# Shaping a nanobody interface on a bacterial protein

The starting design was a nanobody that laid its CDR3 loop and part of its framework against a largely helical surface of a bacterial polyhydroxyalkanoic acid system protein. All structures and verdicts on binding here are predictions, untested by experiment.

Target sequence: MEKIIERKLEAGSSIKLQEKLDSRMNELKKKFGGEEMSYYWGQEKKKLMIKSRYFTGEIHLTPKSLQMWIDIPFLFRPFKGKVVTELTNEINSIVNNGENYENTQQAV

Starting nanobody: QVQLVESGGGLVQAGGSLRLSCAASGRGVSDAVMGWFRQAPGKEREFVAAIAMGSGTTYYADSVKGRFTISRDNAKNTVYLQMNSLKPEDTAVYYCAAFVFISTSDFFRIYEYWGQGTQVTVSS

Folding the sequences together gives this model.
Amino acid sequence: MEKIIERKLEAGSSIKLQEKLDSRMNELKKKFGGEEMSYYWGQEKKKLMIKSRYFTGEIHLTPKSLQMWIDIPFLFRPFKGKVVTELTNEINSIVNNGENYENTQQAV
Amino acid sequence: QVQLVESGGGLVQAGGSLRLSCAASGRGVSDAVMGWFRQAPGKEREFVAAIAMGSGTTYYADSVKGRFTISRDNAKNTVYLQMNSLKPEDTAVYYCAAFVFISTSDFFRIYEYWGQGTQVTVSS
Repeated sequence: MEKIIERKLEAGSSIKLQEKLDSRMNELKKKFGGEEMSYYWGQEKKKLMIKSRYFTGEIHLTPKSLQMWIDIPFLFRPFKGKVVTELTNEINSIVNNGENYENTQQAV
Repeated sequence: QVQLVESGGGLVQAGGSLRLSCAASGRGVSDAVMGWFRQAPGKEREFVAAIAMGSGTTYYADSVKGRFTISRDNAKNTVYLQMNSLKPEDTAVYYCAAFVFISTSDFFRIYEYWGQGTQVTVSS
């Protein structure tokens, strides 16, 4: 897996972000995989596991950071830039919404 | 809708060469990735080569690097696979594929289109 996003978080904001991720996952599912996308939380909601037709992903939450890691099937590697761009836009929207975080436009 | 028609398969002796063609019809493929996959009897379909039709960037499986060359003709919506130094293990049905990326604010999909395949047989 390859890390594509890393965002710093304010202390104590990771629990709110877990809730935001949960609430937005249905929209993410519709956008990126529809029928073939699934997701589940790991232990203590520290990792969100995502499986879709176009990528397998993990969102790692710590008290200080959000990271996103992906693996793109060999077949879709030519679309990696487009996949990363779309995922980055979605994650930034979730992190920035309603919390006045500094907007970070760059992928890792 | 994209329809793909392969041609150029056949029987060739080991060490020989063969050129496959795949013509796309229907919607345009200028933003697509097009390529070749192969399947030998009793094996899973495996990637051979691909080309991004927009940029011309090429991708090869390790087993064919240096022997096969993929190319495109965007005016004809066609890709070619030049196969040199053929080996008996290259014997397979070769399938053309096209992958069309569509993204909107609410929607991300890669649509897959496949040809019917063309047989390549490499005799020793």

Residues are numbered sequentially along each chain, without an antibody numbering scheme.

The nanobody's V33 (CDR1), F37 and F47 (framework), Y59 (CDR2), and F99 and F101 (CDR3) covered a hydrophobic target patch formed by F74, L75, F76, P78 and F79. Further along CDR3, F108, R109 and I110 met the target around K31, F32 and Y54. Nanobody S103 hydrogen-bonded to target E86, and nanobody E112 formed a salt bridge with target R53.

Each candidate was made by swapping nanobody residues in the incumbent, the best design at that point, and replaced it only if predicted to be better.

## CDR3 beside target Y54

The first candidate combined F108N, R109L and I110L, and was computed to be unfavorable. It could not be placed reliably on the target. The original residues had supplied hydrogen bonds to target K31 and Y54 and broad nonpolar contact, but the loss could not be assigned to any one swap.

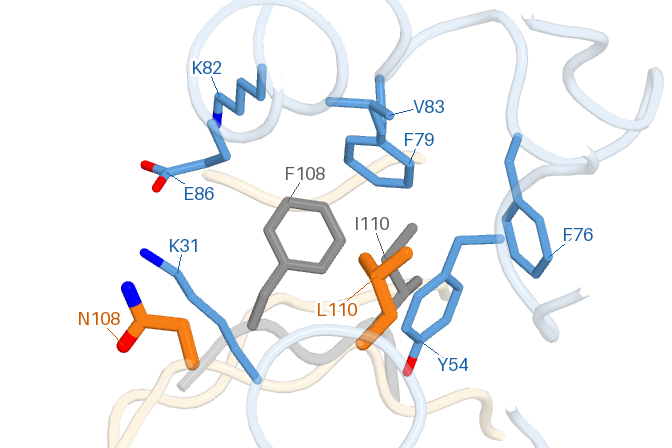
F108N and I110L overlaid on the earlier pose near target K31, Y54 and F79, with old side chains gray, new ones orange and target residues blue. In every panel, a dashed line is a polar contact in that particular model; the description keeps to bonds found in a majority of the models.

I110R alone was predicted to be very harmful. Isoleucine had nestled against target Y54, F76 and F79, whereas the arginine variant had no dependable binding geometry. These aromatic rings probably offered poor compensation for burying a charge.

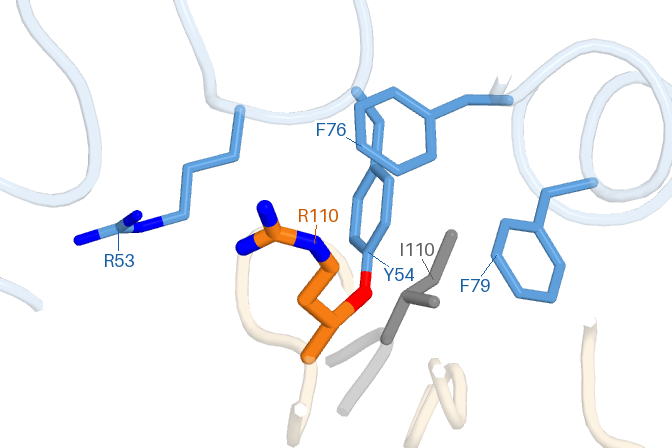
I110R beside target R53, Y54, F76 and F79.

With I110E, the modelled interface deteriorated. Glutamate might have paired with nearby target R53, but no credible arrangement emerged. Either sign of charge thus seemed a poor substitute for isoleucine's hydrophobic contact.

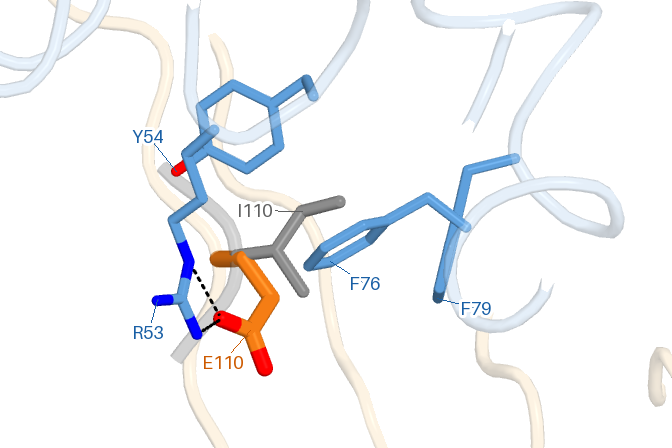
I110E with target R53, Y54, F76 and F79.

## The middle and base of CDR3

T104Y was predicted to be helpful and became the incumbent. Threonine had only grazed target K31, and tyrosine made no lasting contact. Nanobody F107 gained contact with K31, while the hydrogen bonds from S103 to target E86 and from F108 to target K31 disappeared. These changes did not readily explain the gain, which may have come through loop shape.

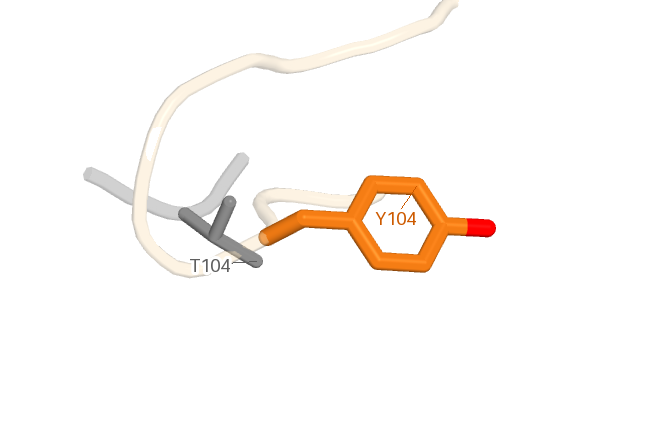
T104Y, with no target residue close enough to draw.

F99L was computed to be unfavorable. In the incumbent, phenylalanine touched target L75 and F79; leucine kept both and added F76. The contacts therefore did not account for the decline, although a broad aromatic ring may fill this site better.

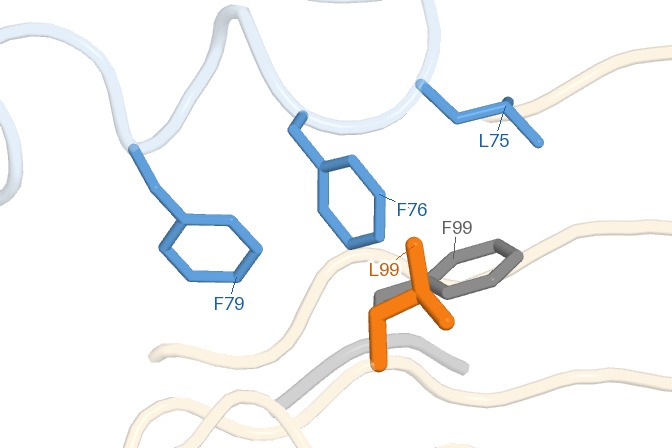
F99L against target L75, F76 and F79.

F108I was predicted to be harmless, but offered no advantage and was not retained. Isoleucine kept contact with target F32 and E86, gave up Y54, and gained both contact and a backbone hydrogen bond with K31. An aromatic ring appeared dispensable here when another hydrophobic group took its place.

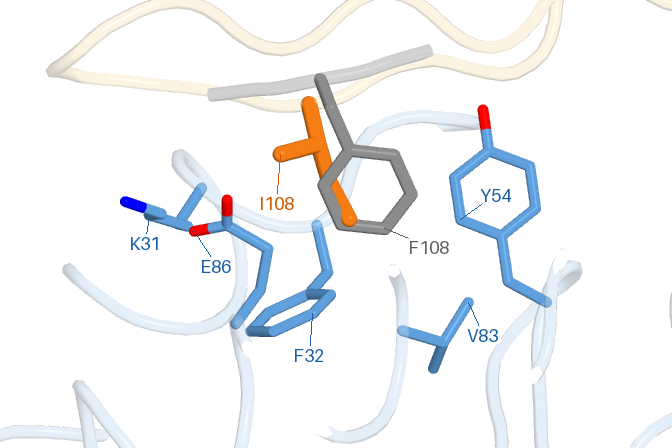
F108I among target K31, F32, Y54, V83 and E86.

## CDR1 and its CDR3 neighbors

The modelled interface deteriorated with V33P. Proline touched target P78 and F79 as valine had, but the nanobody shifted. It gained contacts with target E86 and R24, while losing those of F108 with target Y54, I110 with target F76, and R109 with the target K30 backbone. Proline's backbone constraint may have disturbed the wider fit.

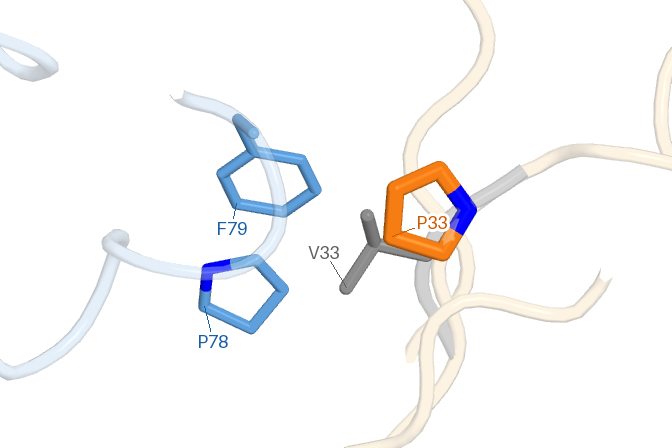
V33P near target P78 and F79, with the old nanobody overlaid on the new pose.

Together, D31S, R109V and I110V were predicted to be harmful. Nanobody position 31 remained peripheral. V109 touched target F32 instead of G33 and lacked arginine's hydrogen bond to K30, while the shorter V110 no longer reached target F76. Either loss could have mattered, despite S103 regaining its bond to target E86.

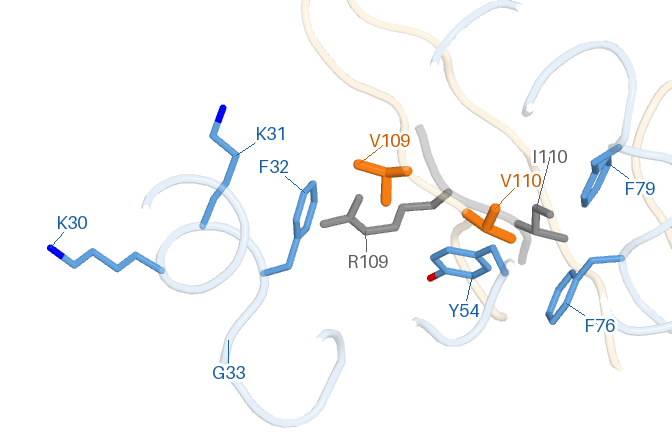
I110V and R109V near target K30, F32, Y54 and F76.

V33M, S103T and F107W left the modelled interface about as good as before, so the incumbent stayed. Methionine preserved valine's contacts, and threonine, like serine, only brushed target E86. Position 107 moved from target K30 and K31 to L28, F32, L87 and E90. These and other gains may have been offset by F108 leaving target F32 and Y54, and R109 losing its bond to target K30.

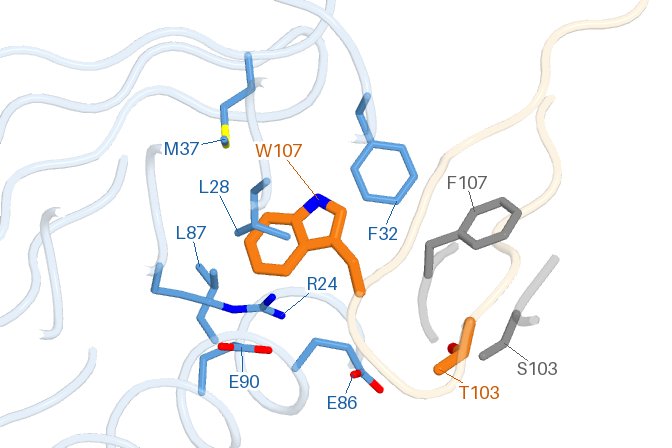
F107W and S103T near target L28, F32, E86, L87 and E90.

## Along the CDR3 contact surface

D106Y, F108Y and I110Y were computed to be strongly unfavorable, and the complex could not be modelled with confidence. Aspartate had been peripheral, but the other two residues had supplied hydrophobic contacts around target Y54. Added bulk or buried hydroxyl groups could have interfered, though no single tyrosine could be blamed.

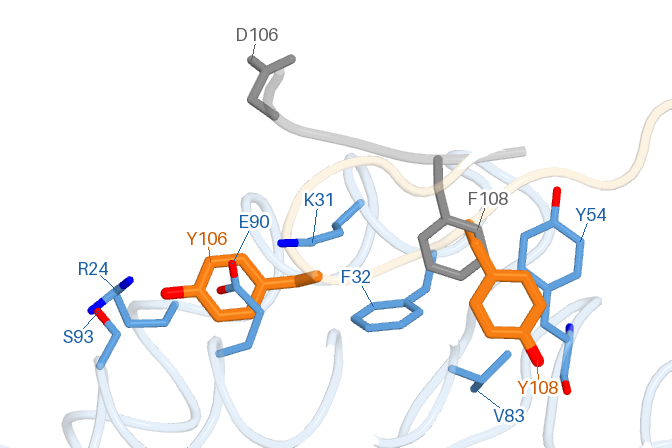
D106Y and F108Y overlaid on the earlier pose near target K31, F32, Y54 and E90.

D106W was predicted to be very harmful. Where aspartate had skimmed target K30 and K31, tryptophan reached deep among M25, L28, I50, I59, L87, I91 and I94 and hydrogen-bonded to E90. The pose shifted, breaking contacts that nanobody residues 107 to 109 had made with target K30 to F32. Extensive burial apparently did not repay the disruption.

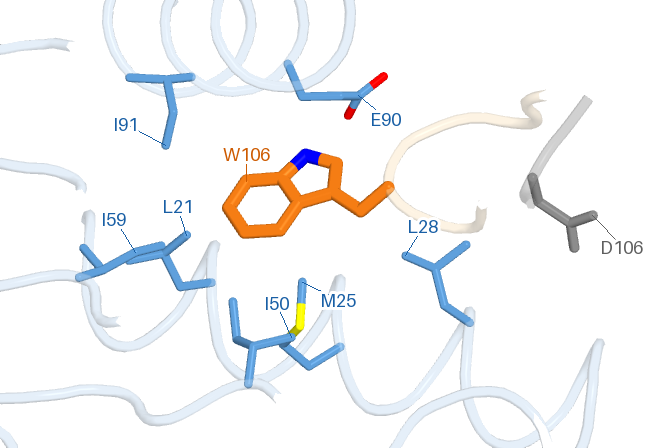
D106W among target M25, L28, I50, I59 and E90, with the old nanobody overlaid on the new pose.

With F99V, R109M and E112I, the modelled interface deteriorated sharply, leaving no trustworthy placement. The swaps removed a ring from the hydrophobic patch, the arginine that had bonded to target K30, and the salt-bridge partner of target R53. Their separate costs remained unknown.

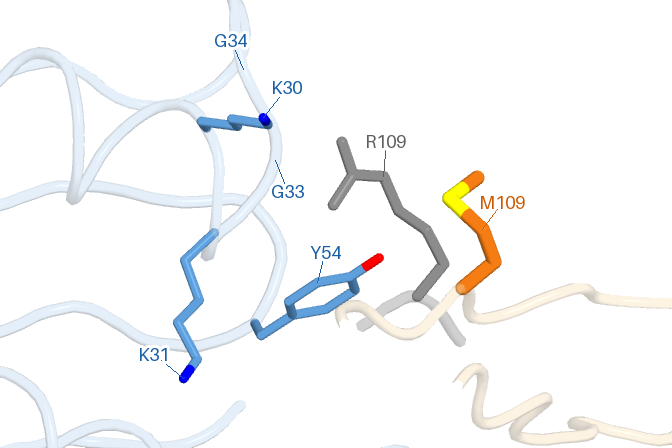
R109M overlaid on the earlier pose near target K30, K31, G33 and Y54.

F99D was computed to be highly unfavorable, and its position on the target was uncertain. Phenylalanine had rested against target L75 and F79, which could offer a carboxylate no polar partner. Alongside F99L, this suggested that the site preferred both size and hydrophobicity.

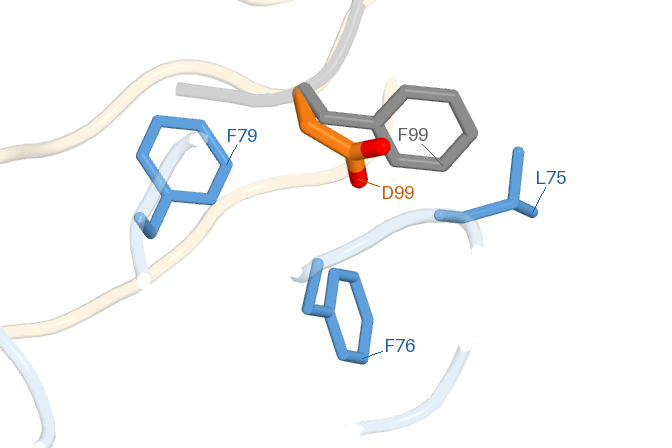
F99D overlaid on the earlier pose beside target L75, F76 and F79.

I110K was predicted to be severely harmful. No reliable arrangement replaced isoleucine's fit against target Y54, F76 and F79. As with arginine and glutamate, placing a charge in this aromatic setting was the likely problem.

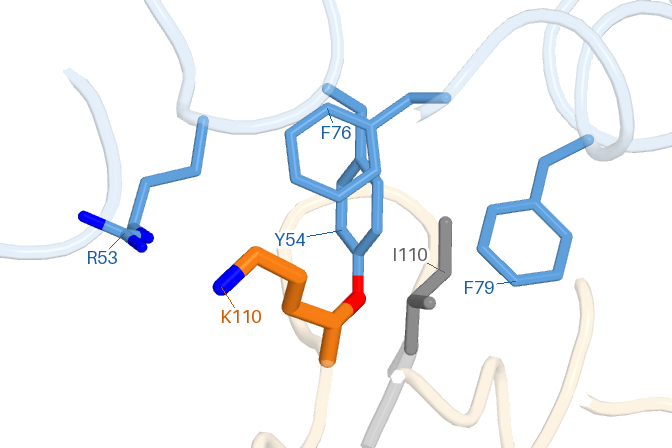
I110K beside target R53, Y54, F76 and F79.

The modelled interface deteriorated greatly under F101I, D106Y and F108N. Isoleucine retained contact with target F79 and K82, and tyrosine remained peripheral. Asparagine bonded to the target K82 backbone but lacked phenylalanine's contacts with F32 and Y54. The nanobody also shifted, and R109 lost its bond to target K30. Weaker anchoring in this region was a plausible cause, though the swaps were not separated.

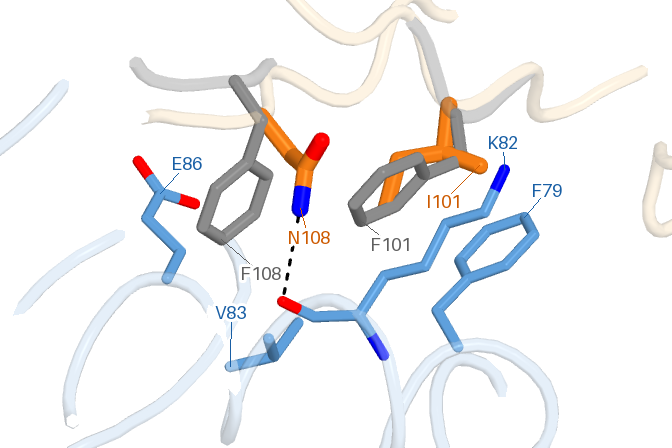
F108N and F101I near target F79, K82, V83 and E86, with the old nanobody overlaid on the new pose.

## CDR2 and the tip of CDR3

A50F, Y59N and F107G were computed to be favorable, and all three entered the incumbent. Alanine had made no steady contact, whereas F50 reached target F74, L75 and P78. N59 gave up tyrosine's contact with P78, and G107 largely withdrew from target K30 and K31. Nanobody A52 gained target P78 and S103 bonded to target E86 again, although F99 lost target F79. Better coverage of the hydrophobic patch was an appealing explanation, but the credit belonged to the combination.

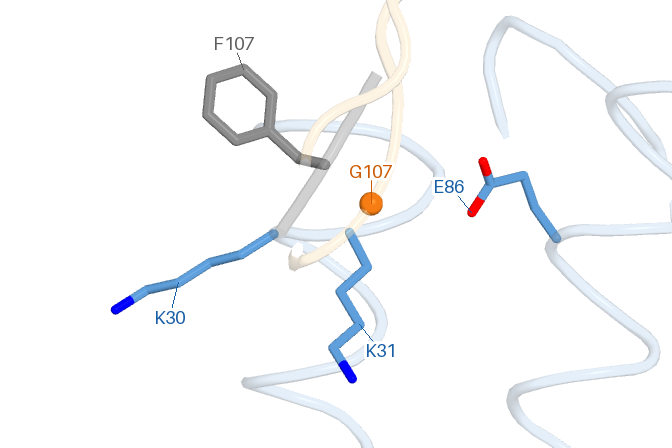
F107G near target K30, K31 and E86.

D106G was predicted to be helpful and was carried forward. Aspartate had lightly touched target K31; glycine lay loosely near K31, F32, E86 and E90, and nanobody R109 gained contact with target Y54. Removing the side chain may have eased the turn or relieved repulsion from the target's glutamates, consistent with the poor showing of bulky residues here.

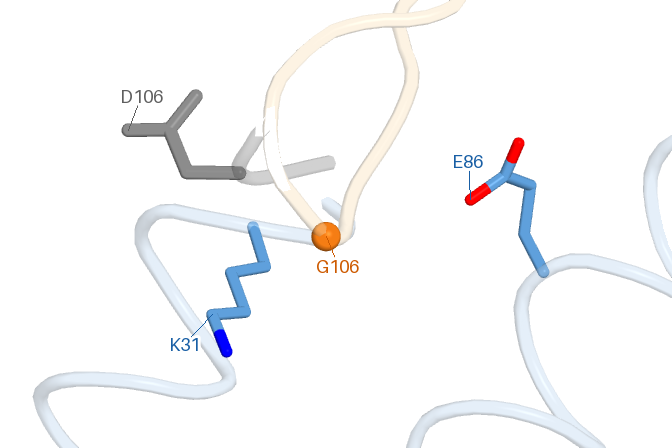
D106G near target K31 and E86.

With G107K, the modelled interface deteriorated. Lysine lay against target K31, which glycine had only brushed, bringing two positive side chains together. Repulsion or lost flexibility could have been responsible. Bulk alone was a less convincing cause, since phenylalanine and tryptophan had been accommodated in earlier versions of the loop.

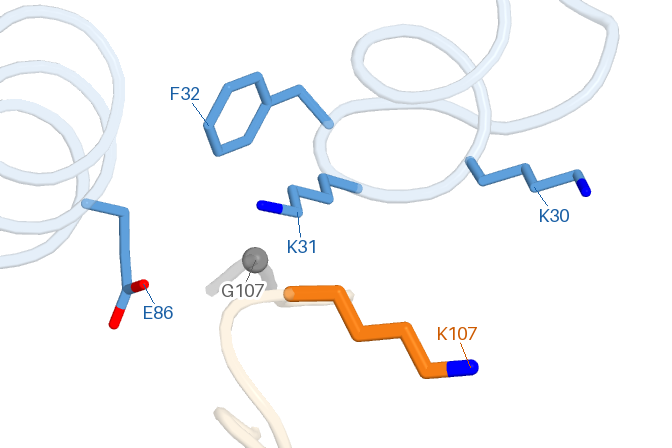
G107K near target K30, K31, F32 and E86.

## The assembled interface

The best design carried A50F, Y59N, T104Y, D106G and F107G. Its interface was modelled with confidence and predicted to be far better than the starting one. In this setting, nanobody Y104 hydrogen-bonded to the target K30 backbone, and nanobody D31 formed a salt bridge with target K82.

Final nanobody: QVQLVESGGGLVQAGGSLRLSCAASGRGVSDAVMGWFRQAPGKEREFVAFIAMGSGTTNYADSVKGRFTISRDNAKNTVYLQMNSLKPEDTAVYYCAAFVFISYSGGFRIYEYWGQGTQVTVSS

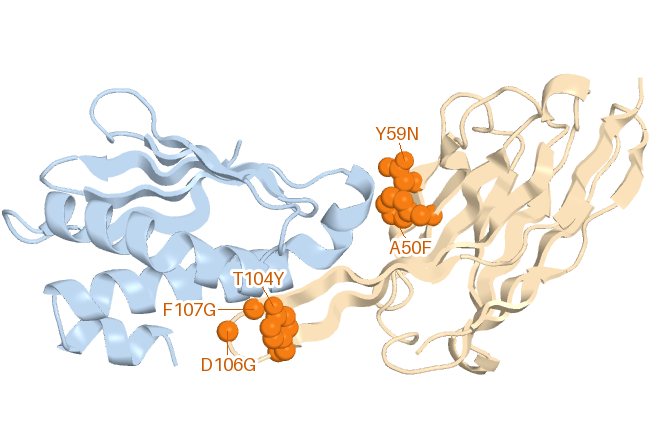
The final complex, with the target pale blue, the nanobody pale orange and side chains that differ from the start as orange spheres.

## What the target wants

The predictions favored broad hydrophobic coverage of the target patch from F74 to F79, supplied by nanobody V33, F37, F47, F50, A52, F99, F101 and I110. The clearest preferences were phenylalanine at 99 and isoleucine at 110, the latter also contacting target Y54. Position 108 accepted either phenylalanine or isoleucine beside target F32.

Around this core, the favored design kept R109 bonded to the target K30 and K31 backbone, S103 to target E86, and E112 to target R53, though none was tested alone. Tyrosine at 104 and glycine at 106 each helped, and glycine at 107 outperformed lysine.

The predictions argued against charge at nanobody positions 99 and 110, proline at 33, tryptophan at 106 and lysine at 107. Added contacts were a poor guide when they came with a shifted pose and a loosened hold around target K30, F32 and Y54.